Mutational analysis of a minibinder against a bacterial P-II family nitrogen regulator

The starting design was an 88-residue minibinder that rested its last strands, neighbouring loops and C-terminal tail against a loop-rich surface of a bacterial P-II family nitrogen regulator. Nothing was measured experimentally: all structures and effects on binding were computed.

Target sequence: MKQVIAYIKTHKLDDVSLALHQVPGFPGMSVLKIQGVGSSRGEPGAGEDYSYRFRERLKLEISCPDALVDPIVSAIAASAHTGLPGDGKIYVLPVEDALRIRTGERGPGVDGG

Starting binder sequence: LRIPFPNHDIELVDPDRVRLRDRVSGDSLVMPRAEFEALLRRALEAFLALPPGEPGAREESPEISLDISRNTRGEVYVEVWYPGESEF

Predicted structure:
Amino acid sequence: MKQVIAYIKTHKLDDVSLALHQVPGFPGMSVLKIQGVGSSRGEPGAGEDYSYRFRERLKLEISCPDALVDPIVSAIAASAHTGLPGDGKIYVLPVEDALRIRTGERGPGVDGG
Amino acid sequence: LRIPFPNHDIELVDPDRVRLRDRVSGDSLVMPRAEFEALLRRALEAFLALPPGEPGAREESPEISLDISRNTRGEVYVEVWYPGESEF
């Protein structure tokens, strides 16, 4: 079991959601509004504080079976892409354990859909 | 026709000047309206001239850059970027 974490532009949510819902067995996702900033550049522009400017982005969190990682990552990457700065990033993290609160069920089967 | 700016509010200060207000920080940049409108027109023209499948275009001025992209429904969005701003 893995967790896919994606950071995307706020206006790409509908595109990404449509693409993900076409992945067979897509387990759903959490969407968080965040503020992000990259590392400093060597040359400040019309003000050195611009290199620290936070921008709104969305964080997507998707817990899924290992077999769905590649389809999910591909769907997000293709649907979130503009080729412009700030398109975002995707991380894949291992899930060591999981529990369904309603039933007390444990292990990778808790996200069975 | 509406052109959304996801990260900024755009408003007239007076007939000759626009304010670009960052929604996160609340900071503003005031620039000549004619320069902003010329930059936006160039950005939209460059975007509309893109070959099929090209996702977006950028146009730059000394004050700002405008990034134009579309979603799968063809809706157009414009982001304002400052010189030296780091990308996430």

At the centre of the interface, binder Glu79 formed salt bridges with target Lys9 and Arg57, while binder Ser69 and Tyr77 met target His11. Target Arg55 was held by the backbone of binder Val80 and the side chains of Trp81 and Glu85. On one flank, binder Thr72 reached Asp15 in a target helix. On the other, the binder's tail ran along the target's glycine-rich loop, with its Phe88 against target Tyr7, Gly36 and Val37. All mutations were made in the binder, each round starting from the best design so far, termed the baseline.

Round 1 tested Arg73→Met + Glu87→Lys and gave a predicted loss. In the baseline, loop residue Arg73 only grazed target Asp14, and Glu87 in the tail lay against target Pro85. The variant could not be placed reliably on the target, so its contacts were unknown. Removing a positive charge and reversing a negative one may have upset the electrostatic match, but the effects could not be separated. Neither mutation was kept.

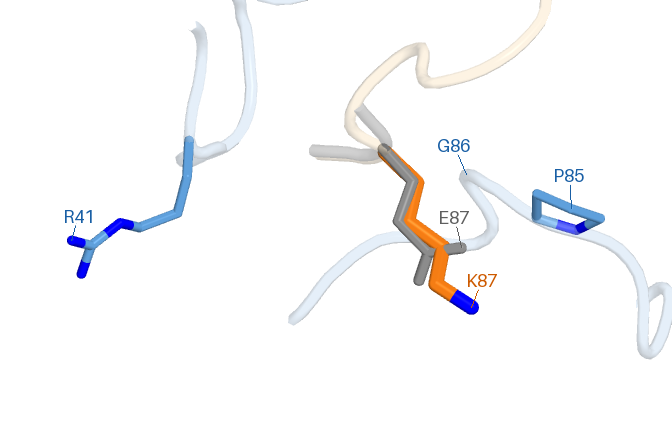
Glu87→Lys near target Arg41, Pro85 and Gly86, with the old side chain in gray, the new one in orange and target residues in blue. The close-ups each come from a single predicted structure, whose polar contacts are dashed; the text follows the consensus of the predictions, so the two can differ.

In round 2, Ala57→Ser + Glu79→Arg + Pro83→Gly made the modelled interaction much weaker and was discarded. Binder Ala57 and Pro83 had been only marginally in contact with target Leu84 and Tyr50, respectively, whereas Glu79, on strand 7, paired with target Lys9 and Arg57. No dependable binding mode emerged for the variant. The charge reversal was the likeliest cause, although the extra loop flexibility of glycine could also have mattered.

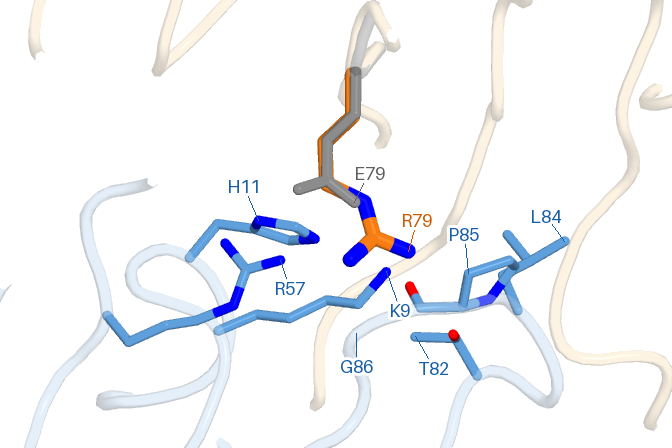
Glu79→Arg, with the variant laid onto the earlier design's pose, among target residues including Lys9, His11 and Arg57.

Glu79→Arg alone, in round 3, produced a large predicted loss. The binder again lacked a well-defined position, showing that this mutation was enough to disrupt the model. Arginine probably brought a positive charge up to target Lys9 and Arg57, turning the carboxylate's attraction into repulsion. The starting design remained the baseline.

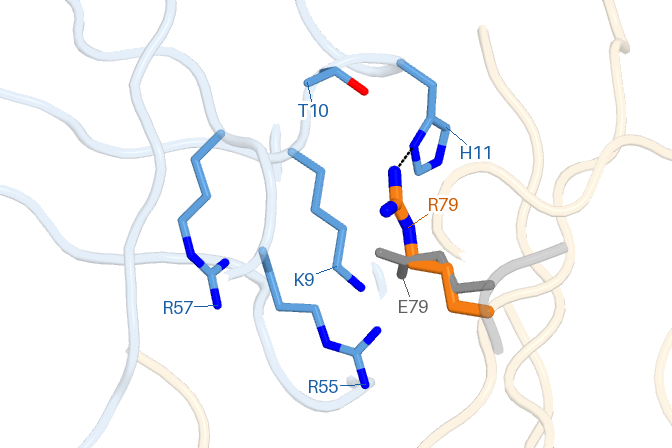
Glu79→Arg beside target Lys9, His11, Arg55 and Arg57.

Round 4 introduced Thr72→Val, for a predicted gain. Valine resembles threonine in shape but has a methyl group in place of the hydroxyl. This loop residue lost its side-chain hydrogen bond to target Asp15, kept the backbone one, and extended its packing from Asp15 to target Asp14 and Leu18. Nonpolar contact with the helix was apparently worth more than a hydrogen bond that water could also supply. Val72 was carried forward.

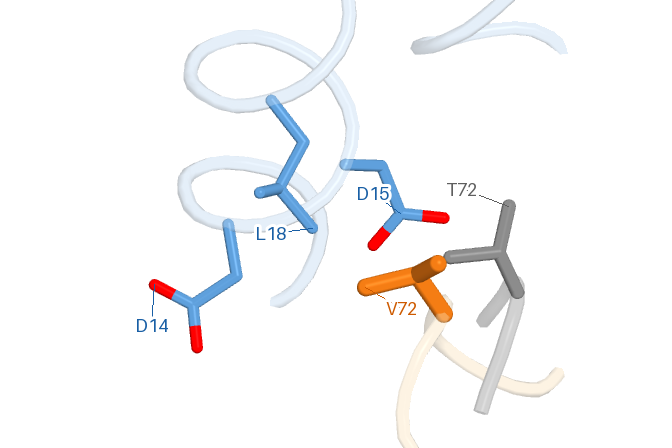
Thr72→Val with target Asp14, Asp15 and Leu18.

With Pro55→Lys in round 5, the modelled interaction became stronger. Proline, in a binder loop, had rested against target His81 and Thr82. Lysine preserved that packing and added a hydrogen bond to the backbone of target Ala78, plausibly because its long, flexible side chain carries a donor that proline lacks. Lys55 joined the baseline.

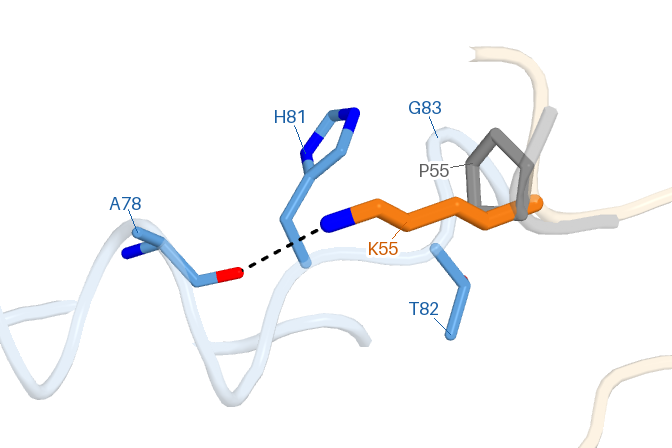
Pro55→Lys near target Ala78, His81 and Thr82.

Round 6 combined Asp27→Leu + Ile68→Val + Arg70→Lys and yielded a predicted gain. On binder strand 4, Asp27 had formed a salt bridge with target Arg53, and leucine packed against that residue instead. On strand 6, Val68 stayed at the fringe of target Leu84, and Lys70 retained the backbone hydrogen bond to target Lys12. An arginine's aliphatic stem and flat guanidinium face can suit a nonpolar partner, but Leu27 was never isolated and could not be given the credit. All three mutations were retained.

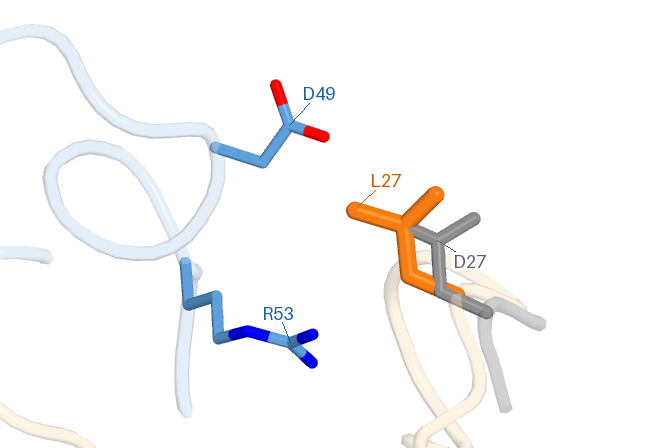
Asp27→Leu beside target Asp49 and Arg53.

Asn7→Gln, in round 7, left predicted binding essentially unchanged. The loop asparagine had hydrogen-bonded to the backbone of target Glu56. The longer glutamine also reached the backbone of target Phe54 and lay against Arg55, while binder Phe88 picked up contact with target Lys89. The cost of ordering a more flexible side chain may have offset these additions, and the mutation was not adopted in this round.

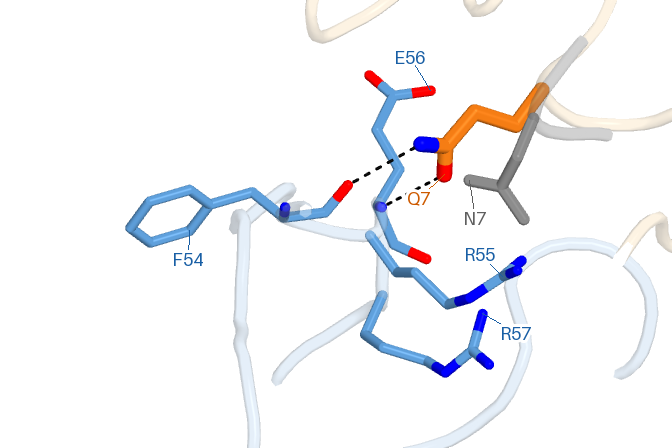
Asn7→Gln alongside target Phe54, Arg55, Glu56 and Arg57.

Round 8 tried Val80→Ile, with no appreciable effect on the modelled interaction. This strand 7 position hydrogen-bonded to target Arg55 through its main chain both before and after, so the larger side chain seemingly had nothing to add. Valine stayed.

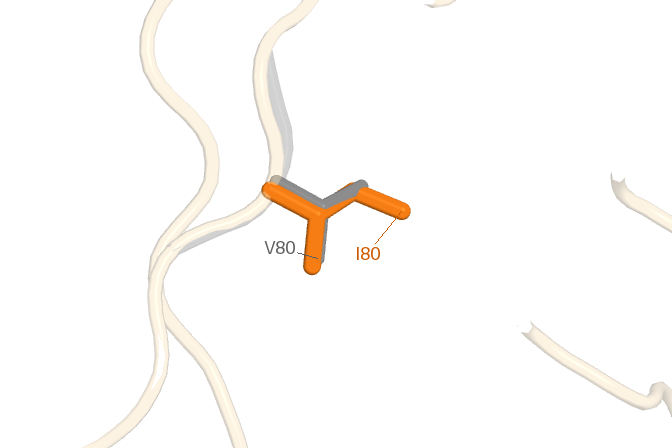
Val80→Ile, with no target residue close enough to be drawn.

In round 9, Asn71→Asp was predicted to be neutral. Both residues, on binder strand 6, only skimmed target His11 and Asp15, probably too loosely for the new charge to matter much. The baseline kept Asn71.

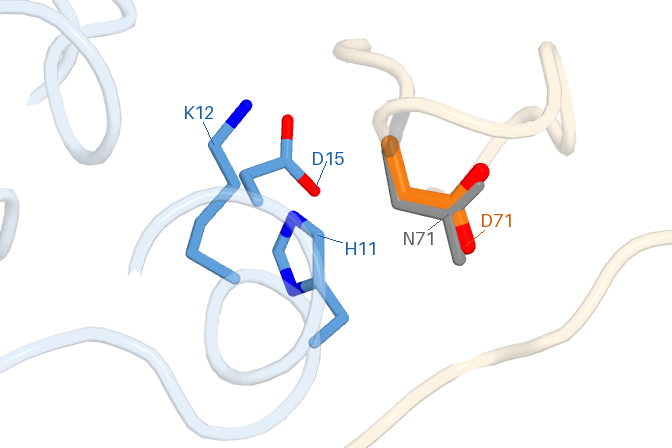
Asn71→Asp near target His11, Lys12 and Asp15.

Pro4→His + Asn7→Gln strengthened the modelled interaction in round 10. Gln7 again extended hydrogen bonding from the backbone of target Glu56 to that of Phe54, while position 4, on binder strand 1, had no persistent target contact as either residue. Because Asn7→Gln alone had been neutral on the same baseline, His4 appeared to contribute, by itself or together with Gln7. The contacts did not explain how. Both mutations were carried forward.

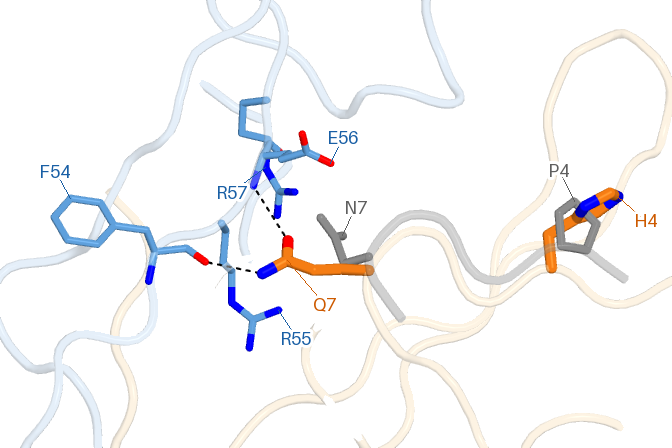
Pro4→His + Asn7→Gln, shown with target Phe54, Arg55, Glu56 and Arg57.

Round 11 brought Pro6→Val + Tyr77→Phe + Tyr82→Phe, with neither a predicted gain nor a loss. Binder position 6 stayed peripheral, near target Thr10, and the phenylalanines at 77 and 82 packed against target His11 and Arg53 as the tyrosines had. Elsewhere, binder Glu79 and Glu85 gained packing with target Lys9 and Arg53, and binder Trp81 lost it with target Gly86. The rings seemed to matter more than their hydroxyl groups. The set was not kept.

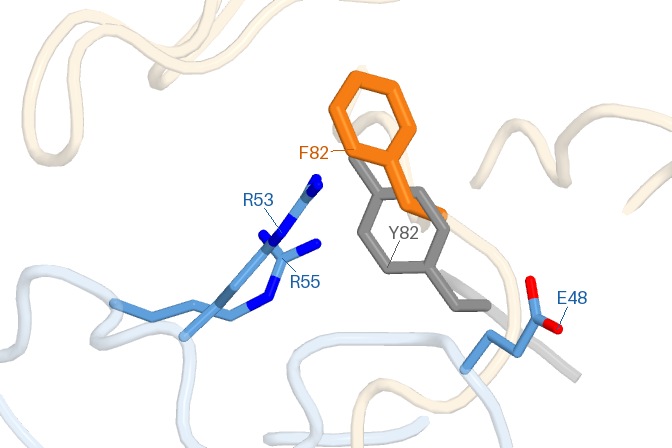
Tyr82→Phe with target Glu48, Arg53 and Arg55.

After Leu27→Phe in round 12, the modelled interaction was about as strong as before. Leucine had touched target Asp49 and Arg53, whereas phenylalanine engaged only Arg53. The site appeared to accept an aromatic ring without rewarding its bulk, and Leu27 remained.

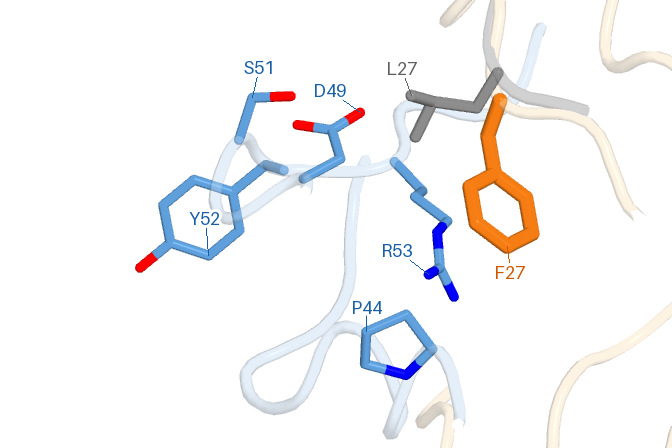
Leu27→Phe among target residues including Asp49, Tyr52 and Arg53.

Arg73→Lys, in round 13, made no clear difference to predicted binding. In this baseline, Arg73 formed a salt bridge with target Asp14, and lysine reproduced it, suggesting that either positive side chain could serve. Arginine was left in place.

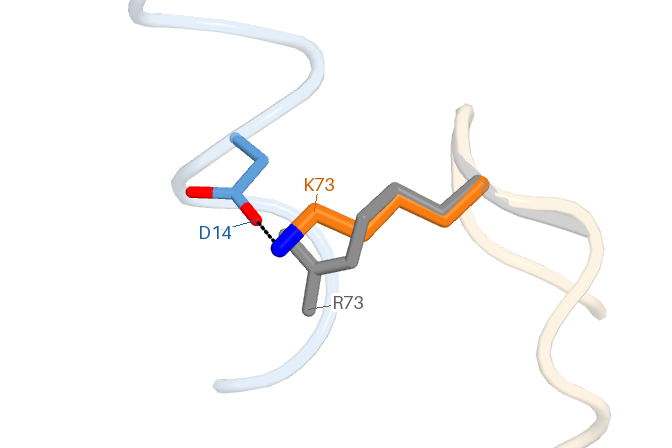
Arg73→Lys next to target Asp14.

Round 14 paired Asp67→Glu + Tyr82→Ser, and the modelled interaction weakened. On strand 6, Glu67 kept the contact with target Leu84 and reached Pro85, but binder Arg58 lost its own contact with that proline. Ser82 still touched target Arg53 and added a hydrogen bond to it, and binder Glu85 and Ser86 gained packing with target Arg53 and Ser40. Losing the aromatic ring or displacing Arg58 may have outweighed the new contacts. Both mutations were dropped.

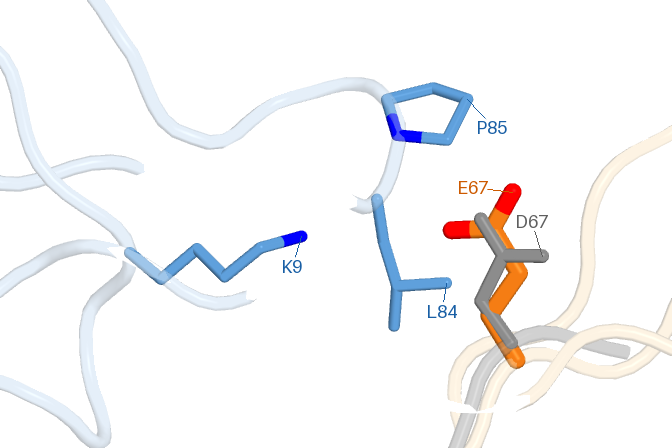
Asp67→Glu near target Lys9, Leu84 and Pro85.

In round 15, Val80→Leu left the modelled interaction at about the same strength. As with isoleucine, the main-chain hydrogen bond to target Arg55 persisted, again suggesting indifference to the choice of aliphatic side chain. Binder Ser86 gained contact with target Gly38, while binder Arg58 lost contact with target Pro85. The baseline was unchanged.

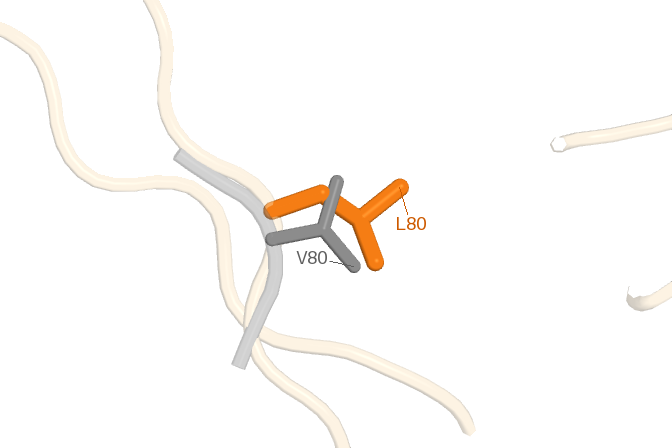
Val80→Leu, with no target residue near enough to appear.

Val24→Asn + Arg73→Glu + Tyr77→Leu led to a large predicted loss in round 16. Loop residue Val24 had nestled against target Gln35, Phe54 and Glu56, and asparagine offered only a hydrogen bond to Gln35. Glu73 put a negative charge beside target Asp14, where there had been a salt bridge. Leu77 still met target His11, but binder Ser69 lost its hydrogen bond to that histidine, and the contacts of binder Gln7, Val72 and Glu79 shifted. Lost packing, repulsion and rearrangement around His11 were all plausible contributors, and the variant was rejected.

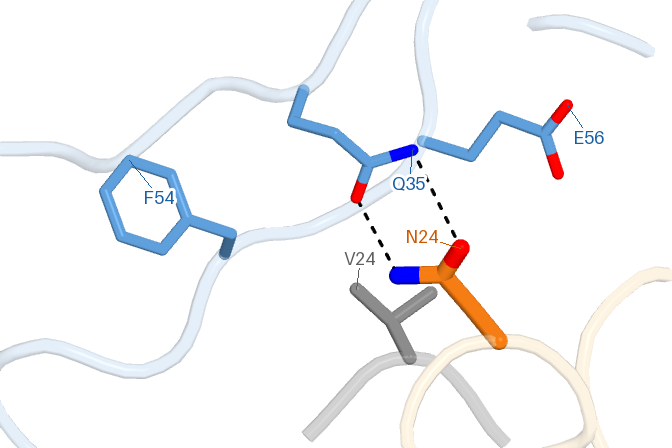
Val24→Asn with target Gln35, Phe54 and Glu56.

Round 17 examined Asn71→Gln + Glu87→Val, which made the modelled interaction far weaker. Asn71 had only brushed target His11, Lys12 and Asp15, while Glu87 lay on target Pro85 and hydrogen-bonded to the backbone of Gly86. The variant's placement was too uncertain to assign contacts. Valine has no polar side chain for such a bond, which may have loosened the tail, though an effect of Gln71 could not be excluded. Neither was retained.

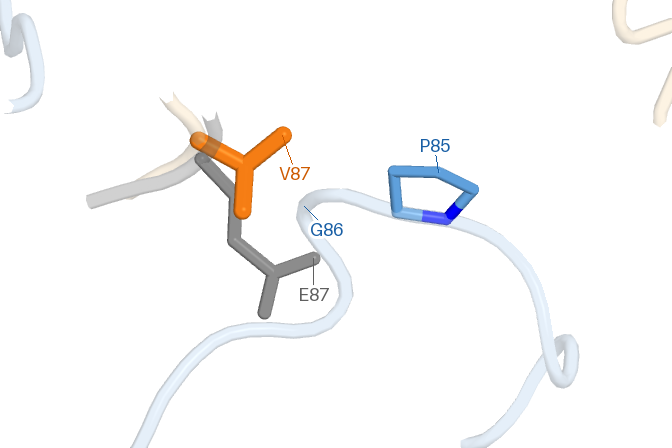
Glu87→Val beside target Pro85 and Gly86.

In round 18, Glu79→Tyr + Glu87→Asp resulted in a large predicted loss. Tyr79 packed against target His11 and hydrogen-bonded to it, but the salt bridges to target Lys9 and Arg57 were gone. Asp87 preserved the contacts with target Pro85 and Gly86, and binder Asn71 and Ser86 gained packing with target His11 and Gly38. Together with round 3, this pointed to the missing carboxylate at position 79, although Tyr79 was not tested alone. The baseline stood.

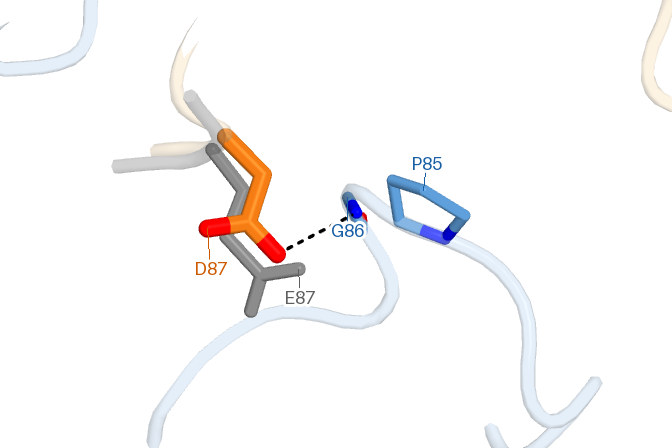
Glu87→Asp beside target Pro85 and Gly86.

The best design overall came from round 10 and carried Pro4→His + Asn7→Gln + Asp27→Leu + Pro55→Lys + Ile68→Val + Arg70→Lys + Thr72→Val. It showed a large predicted gain over the start, and its interface was modelled with confidence.

Final binder sequence: LRIHFPQHDIELVDPDRVRLRDRVSGLSLVMPRAEFEALLRRALEAFLALPPGEKGAREESPEISLDVSKNVRGEVYVEVWYPGESEF

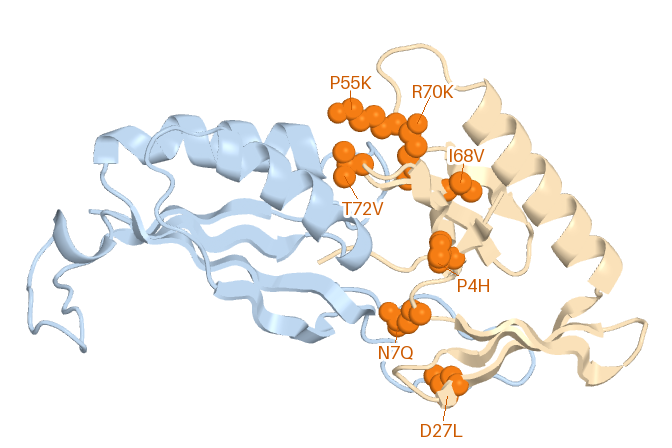
The whole final complex, with the target in pale blue, the binder in pale orange and side chains that differ from the start as orange spheres.

Taken together, the predictions favored a binder that matched the target's charges at particular sites. The clearest was glutamate at binder position 79, facing target Lys9 and Arg57. Arginine or lysine at 73 suited target Asp14. Single mutations supported valine at 72, against the target helix at Asp15 and Leu18, and lysine at 55, within reach of the backbone of target Ala78.

With less certainty, because the evidence came mostly from combined mutations, the predictions favored valine at binder position 24, leucine or phenylalanine at 27, aromatic rings at 77 and 82 against target His11 and Arg53, His4 together with Gln7, and glutamate at 87 beside target Pro85 and Gly86. Binder Ser69, Trp81, Glu85 and Phe88 also carried the interface but were never varied, and position 80 acted through its backbone and accepted valine, isoleucine or leucine. The changes to avoid, by these predictions, were above all replacing the acid at 79, and probably also placing an acid at 73, removing the one at 87, or trading the packing at 24 or 82 for a small polar side chain.